Q: The target is a DUF488 domain-containing protein from Candidatus Marsarchaeota group 2.

Target sequence: MGELRQNVFFNTYYYGRSILEFVQILVSHGVKTLVDTRSKPTSRRYEFDGQNLARSLAEHYIVYIGAPQLGCPVTLRLRAWRRGDYKELWDWYTKNVLAGPLWDFIKELASYPKPVAFMCVERDPALCHRHLIADALKRVGYKVIDI

Starting minibinder: QDNITGPKTLNFTVEDDGETYEVEIFIKTAELVTVTITDEDGNSLTLEEKEYDPDPQSDLVQAMMVIDKILEKALGDDSSLIDKIFDKALEKLQ

Co-folded model of the target and the binder:
């Protein structure tokens, strides 16, 4: 029964990491699938644009999945950042992502290699929607490890 | 897309506390931005900032962070006016 359940997810970020650092962290934790939770998979660092990231991960046998439905609108993120007040953004995320889309996506993950890591940009999980993903998963019995 | 491939100029007005302000934002690059704010009497203030951070998700995000830095320096105590200018600039860059 234990080998039929994957109870562990990882959460990660790329801010301040080189592509080599980022990939090594995933490899060292045995991650097999990376979920990109950015609403748009773009970066000013070309290595972290979704297509480029997917190619780098594939070289290390890590599957890349873009999941923009798990992301935050840029307007809400920048307002929260400027004001230092994330309540509006987290309320929106709870209503629009945690209520349905997350769980539809978790079902989709059943067919992908494990363990799975969720990724966003920010180093501090408290400043990123990934902490809400982690909290939701923990409430239904998953372990979530920040890496 | 959220990439800034060449210089952009934003021109708009905001109203705050019964006064209208004219705002010009010149985005030479995502890292190099000039903001000019002109009040109803024609008094204007121009500030330029250069700041590089490679980690922001997009040129739009980087430019908005530079704009915020300028607005905080120019208008410090006037959070209502800063919010209005910031929100309008973001609307126009999208």

All structures and effects on binding here are computed predictions, not laboratory measurements.

The first candidate combines D53F and L90W. The binder's loop residue Asp53 hydrogen-bonds to the target's Tyr15 and, through its backbone, Arg44. Leu90, in binder helix 2, rests against the target's Thr75 and Leu78. Is the pair expected to increase affinity?

A: No; a large decrease is expected, so the starting design remains the parent sequence. Trp90 meets the target's Val74 and Leu78 and hydrogen-bonds to Thr75, but Phe53 finds no lasting contact. The binder's Asp55 and Asp87 also lose salt bridges. Removing a polar anchor from the loop may be the cause, though the tryptophan could contribute.

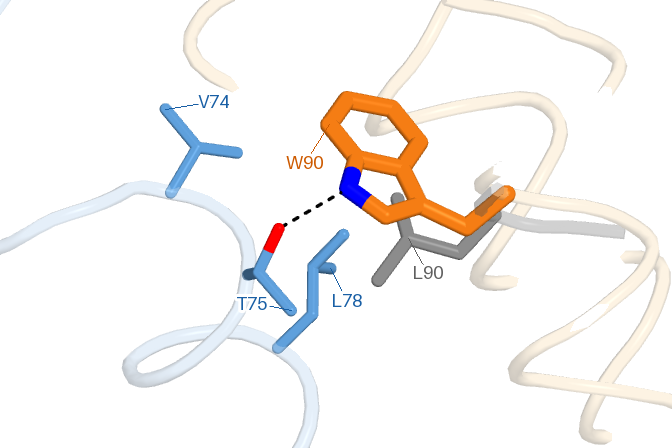
L90W beside Val74, Thr75 and Leu78, with the old side chain gray, the new one orange and target residues blue. Throughout, dashed lines are the polar contacts of just the one model drawn; a bond that most other predictions lack is treated as absent in the text.

Q: In binder helix 2, Asp83 forms salt bridges with the target's Arg82 and Arg83. Is D83N expected to keep, gain or lose binding?

A: It is likely to gain binding, and is carried forward. Asn83 hydrogen-bonds to Arg82 and lies against Arg83, while the binder's Asp68 adds packing on Arg82. With other binder acids already serving these arginines, a neutral amide may be enough here.

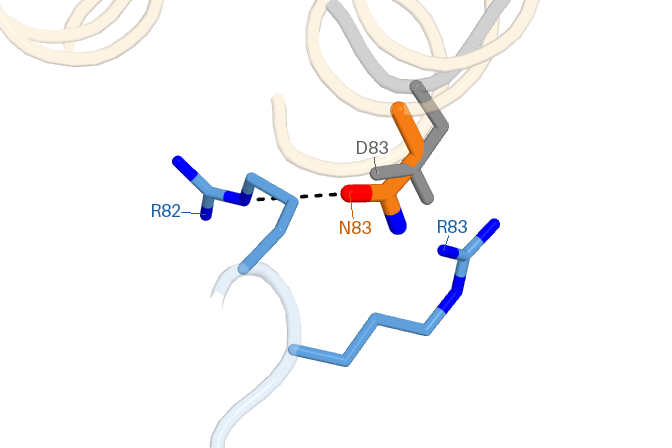
D83N with the target's Arg82 and Arg83.

Q: The binder's loop residue Pro56 shares a backbone hydrogen bond with the target's Arg44. Is P56A a predicted upgrade?

A: Yes, a predicted upgrade, and it joins the parent sequence. Ala56 only grazes Arg44, but the binder's Gln62 gains a hydrogen bond to that arginine. Removing the rigid proline ring may let the loop settle more comfortably.

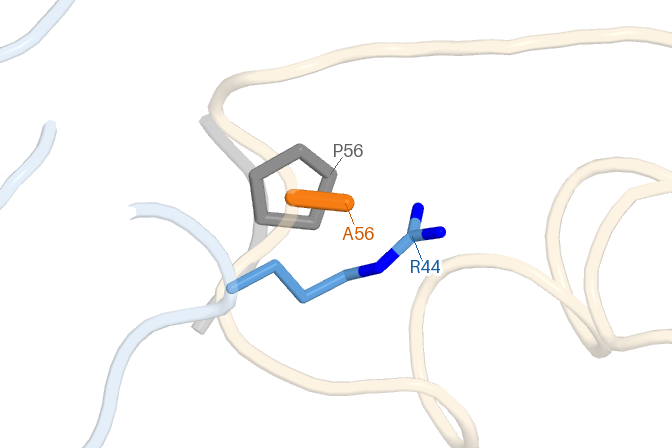
P56A near the target's Arg44.

Q: Asp59, in binder helix 1, makes a salt bridge with the target's Arg44. Is D59I expected to increase affinity?

A: No; a large decrease is expected, and the change is dropped. Ile59 hardly reaches Arg44. The neighbouring loop gains some contacts, but the binder's Gln57 and Gln62 lose hydrogen bonds to Arg44, and its Asp2 loses a salt bridge to the target's Lys40. The aspartate probably holds Arg44 in place, which a hydrophobic side chain cannot do.

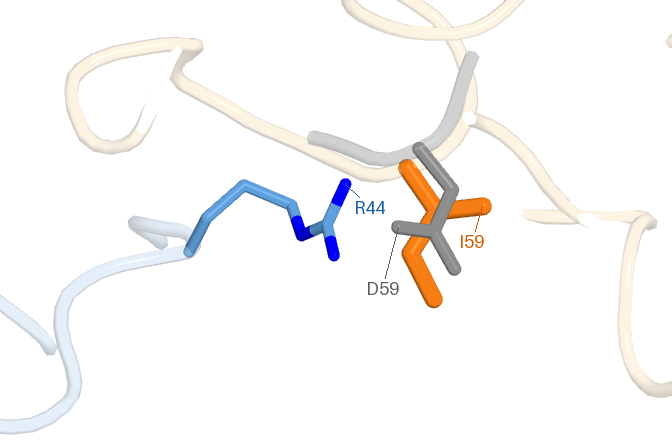
D59I and the target's Arg44.

Q: The binder's loop residue Asp55 packs against the target's Tyr15, hydrogen-bonds to the Gly16 backbone and pairs with Arg45. Would D55E be expected to keep, gain or lose binding?

A: It is likely to keep it, so the parent sequence stays. Glu55 preserves those contacts and adds packing on Arg45, while the binder's Asp53 loses its hydrogen bond to Tyr15. The shared negative charge seems to matter more than length.

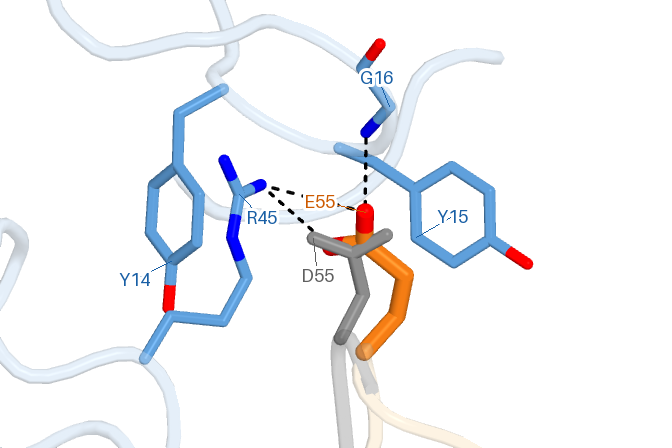
D55E among the target's Tyr14, Tyr15, Gly16 and Arg45.

Q: Ser79, in binder helix 2, has no consistent contact with the target. Is S79Q an upgrade in the predictions?

A: Yes, it is a predicted upgrade and is kept. Gln79 hydrogen-bonds to the target's Arg82, probably because the longer side chain spans a gap that serine cannot.

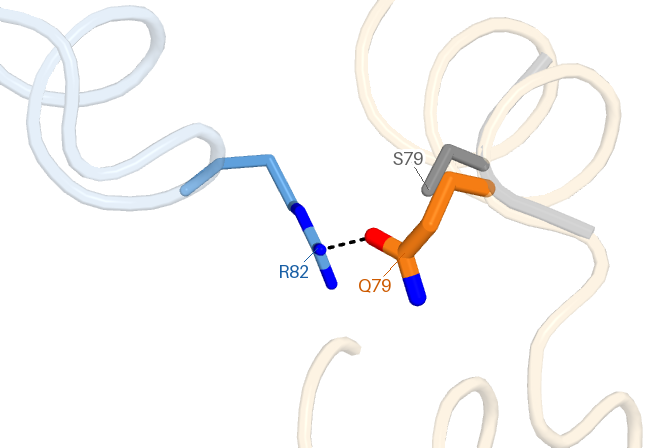
S79Q with the target's Arg82.

Q: Next come Q1N and Y52D. The binder's Gln1 makes no lasting target contact, and its loop residue Tyr52 leans on the target's Arg44. Is the pair expected to increase affinity?

A: Yes, an increase is expected, and both enter the parent sequence. Asn1 still has no steady partner, whereas Asp52 forms a salt bridge with Arg44. That charge pairing is a plausible explanation, but neither change is assessed alone.

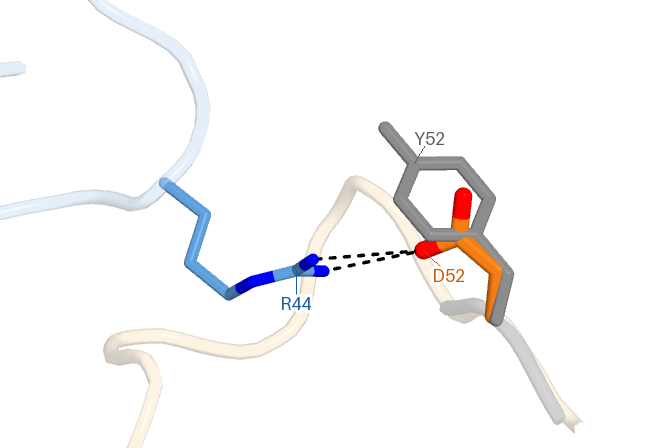
Y52D beside the target's Arg44.

Q: The binder's loop residue Gln57 hydrogen-bonds to the target's Arg77 and the backbones of Lys40 and Arg44, and touches Val121. Is Q57W expected to keep, gain or lose binding?

A: It is likely to keep it, and Gln57 stays. Trp57 packs against the target's Arg38, Arg77, Val121 and Glu122, and hydrogen-bonds to Glu122. The broad ring's contacts appear to make up for the lost glutamine hydrogen bonds.

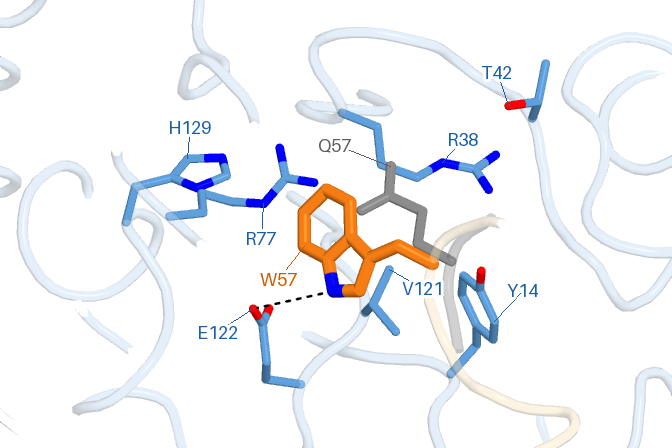
Q57W amid target residues including Arg38, Arg77, Val121 and Glu122.

Q: Gln94, at the binder's C-terminus, hydrogen-bonds to the target's Thr75. Is Q94R a predicted upgrade?

A: No, more of a sidegrade in the predictions, so it is not adopted. Arg94 retains the Thr75 bond and touches the target's Val74. Either long polar side chain seems able to do this job.

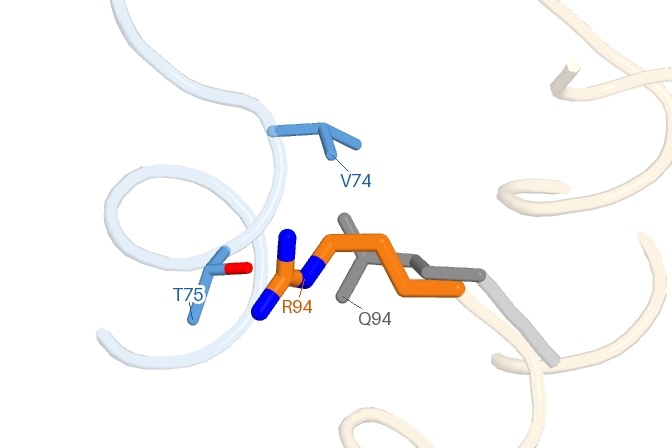
Q94R with the target's Val74 and Thr75.

Q: D59N and V61G both fall in binder helix 1, where Asp59 pairs with the target's Arg44 and Val61 packs against Leu78. Are they expected to increase affinity?

A: No; a large decrease is expected, and both are discarded. Asn59 offers Arg44 a hydrogen bond in place of the salt bridge, and Gly61 scarcely meets Leu78. As with D59I, the lost charge may hurt, but glycine also removes packing and tends to destabilize helices.

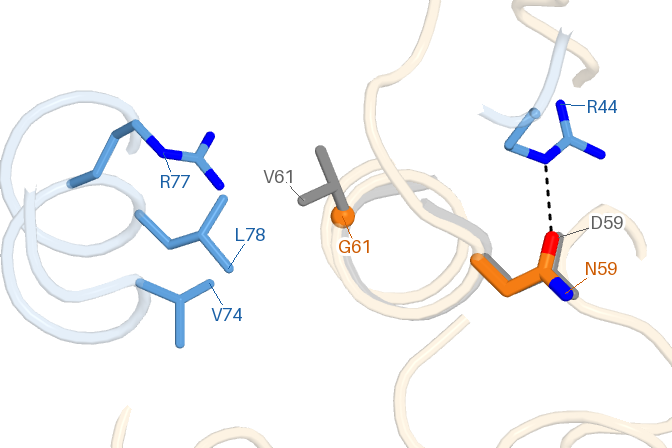
V61G and D59N with the target's Arg44, Val74, Arg77 and Leu78.

Q: The binder's loop residue Pro54 only brushes the target's Arg44 and Arg45, while Phe86, in helix 2, nestles against the target's Leu78, Trp81 and Arg82. Is P54E with F86W expected to keep, gain or lose binding?

A: It is likely to lose binding, so the parent sequence stands. Glu54 stays just as peripheral. Trp86 contacts Leu78, Arg79 and Arg82 but no longer Trp81, and the binder's Ile82, Asn83 and Asp87 each give up contact with target arginines. The larger ring may fit poorly, although its effect cannot be separated from that of P54E.

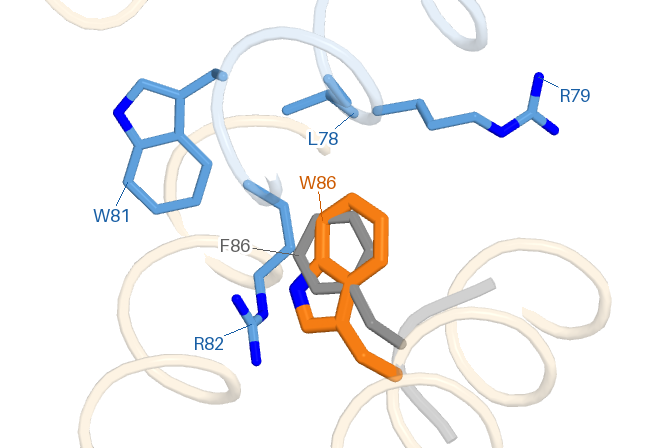
F86W with the target's Leu78, Arg79, Trp81 and Arg82.

Q: At the same binder positions, with the same original contacts, is P54A with F86L a predicted upgrade?

A: No, a large predicted downgrade, and neither is kept. Ala54 gains packing and a backbone hydrogen bond with the target's Arg45, but Leu86 reaches only Arg82. The binder's Asp68, Glu72 and Gln79 lose their polar links to Arg82, though Asp87 gains one. Leucine may be too small to fill the site and support that arginine, but P54A could share responsibility.

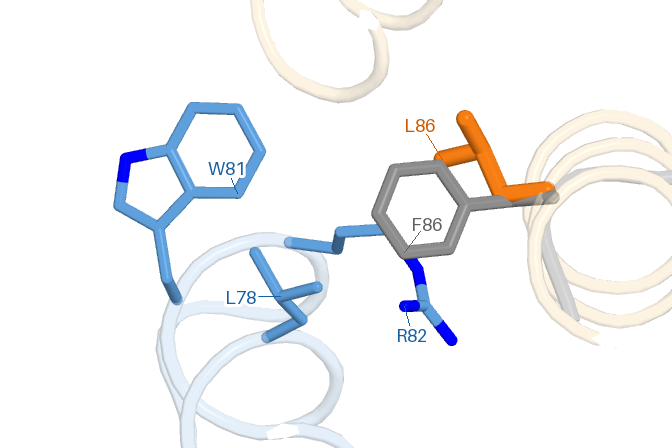
F86L with the target's Leu78, Trp81 and Arg82.

Q: Consider D55K with D87S. The binder's Asp55 engages the target's Tyr15, Gly16 and Arg45, and Asp87, in helix 2, forms salt bridges with Arg79 and Arg83. Is the pair expected to increase affinity?

A: No; a large decrease is expected, and the candidate is set aside. Its placement on the target is too uncertain to describe new contacts. Putting a positive charge near Arg45 while removing an acid elsewhere probably clashes with this arginine-rich surface.

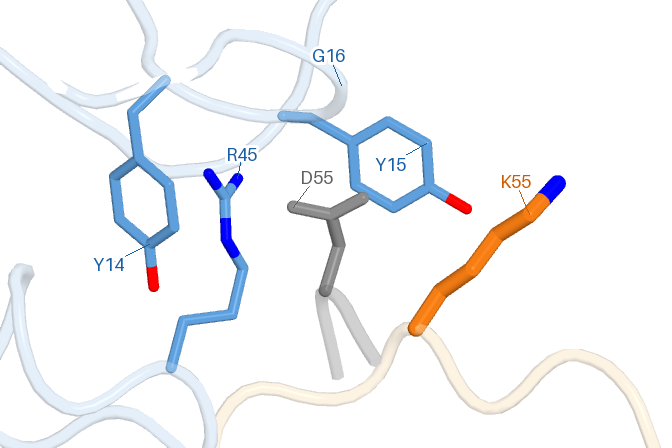
D55K laid onto the parent sequence's pose, with the target's Tyr14, Tyr15, Gly16 and Arg45.

Q: In binder helix 1, Val61 rests on the target's Leu78 and Met65 on its Trp81. Is V61A with M65L expected to keep, gain or lose binding?

A: It is likely to lose binding, so valine and methionine remain. Ala61 and Leu65 each make only glancing contact with those partners. Their shorter reach probably loosens the hydrophobic packing, though the share of each is unknown.

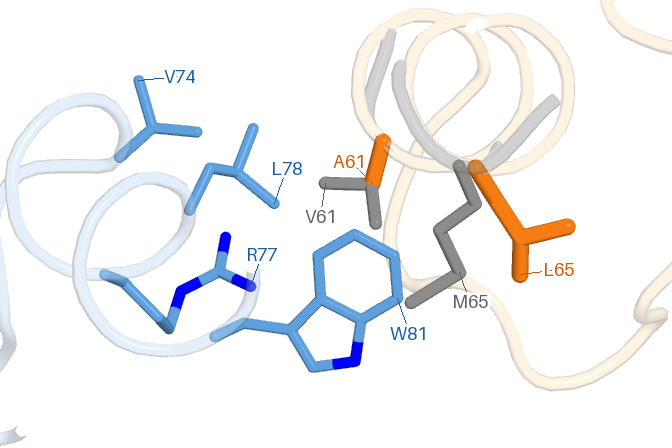
V61A and M65L with the target's Val74, Arg77, Leu78 and Trp81.

Q: Back to the binder's Gln57, which touches the target's Lys40, Arg44, Arg77 and Val121. Is Q57Y a predicted upgrade?

A: No, it is predicted to be a sidegrade and is left out. Tyr57 lies against Arg77, Val121 and Glu122 and hydrogen-bonds to the target's Glu122. Like tryptophan, it seems to trade one workable set of contacts for another.

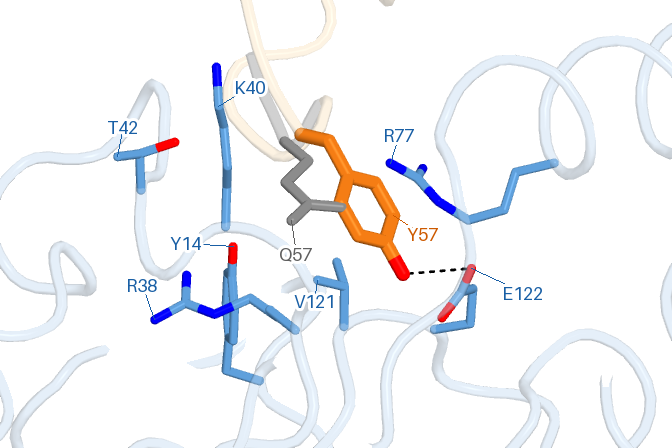
Q57Y amid target residues including Lys40, Arg77, Val121 and Glu122.

Q: The binder's Pro54 sits at the fringe of the target's Arg44 and Arg45. Is P54K alone expected to increase affinity?

A: No; essentially no change is expected, and proline stays. Lys54 hardly engages either arginine, though the binder's Gln57 loses its bond to the target's Lys40 backbone. This tolerance hints, without proving it, that the earlier paired losses arise at position 86.

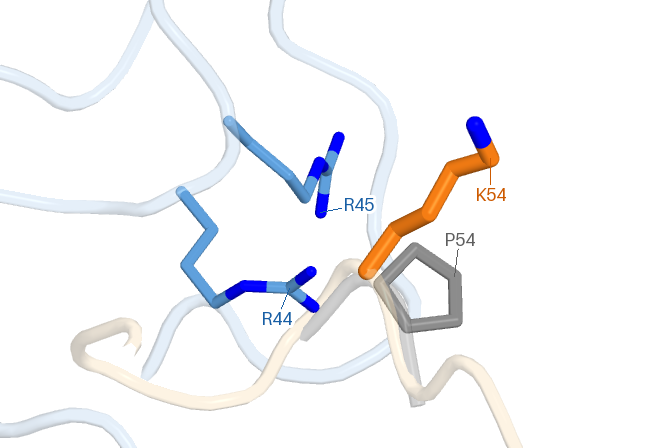
P54K near the target's Arg44 and Arg45.

Q: The binder's Asp55 still contacts the target's Tyr15, Gly16 and Arg45. In the present parent sequence, is D55E expected to keep, gain or lose binding?

A: Again it is likely to keep it, and is not carried forward. Glu55 maintains those contacts and packs on Arg45, while the binder's Asp53 lets go of Tyr15. Either acid appears adequate.

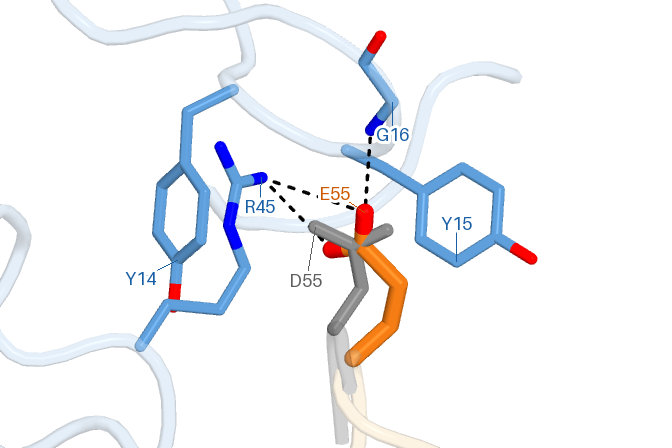
D55E with the target's Tyr14, Tyr15, Gly16 and Arg45.

Q: Which design comes out best overall?

A: The one carrying Q1N, Y52D, P56A, S79Q and D83N. It is predicted to bind far better than the starting design, with a confidently modelled interface.

Final sequence: NDNITGPKTLNFTVEDDGETYEVEIFIKTAELVTVTITDEDGNSLTLEEKEDDPDAQSDLVQAMMVIDKILEKALGDDQSLINKIFDKALEKLQ

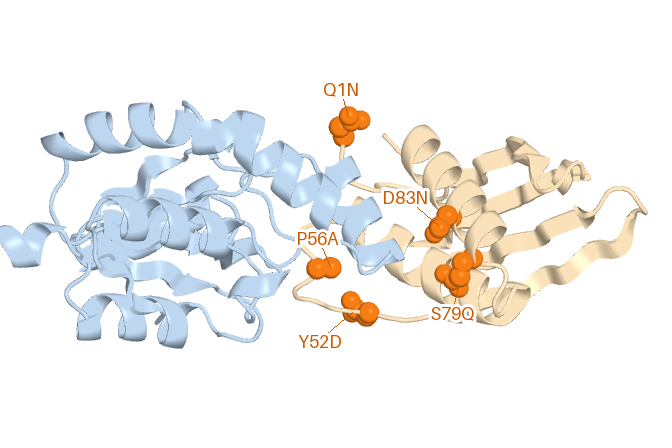
The whole final complex, with the target pale blue, the binder pale orange and side chains that differ from the start as orange spheres.

Q: What does this target want from a binder?

A: The predictions favor acidic and polar side chains facing its arginines, around a closely fitted hydrophobic patch. The target's Arg44 is served by the binder's Glu31, Asp52, Gln62 and Asp59, the last with the clearest evidence of importance. Binder position 55 takes either acid to meet Arg45, Asp53 bonds to the target's Tyr15, and alanine is preferred to proline at 56.

On the target's helix, Leu78 and Trp81 are covered by the binder's Val61, Met64, Met65, Phe86 and Leu90. The nearby arginines pair with the binder's Asp68, Glu72 and Asp87, while neutral amides are favored at 79 and 83, so an extra acid is not always better. Binder positions 54, 57 and 94 allow some variety.

The predictions argue against a hydrophobic residue at 59. From paired changes, and so less certainly, they also discourage removing the acids at 53 or 87, reversing the charge at 55, shortening 61 or 65, and making Phe86 either larger or smaller.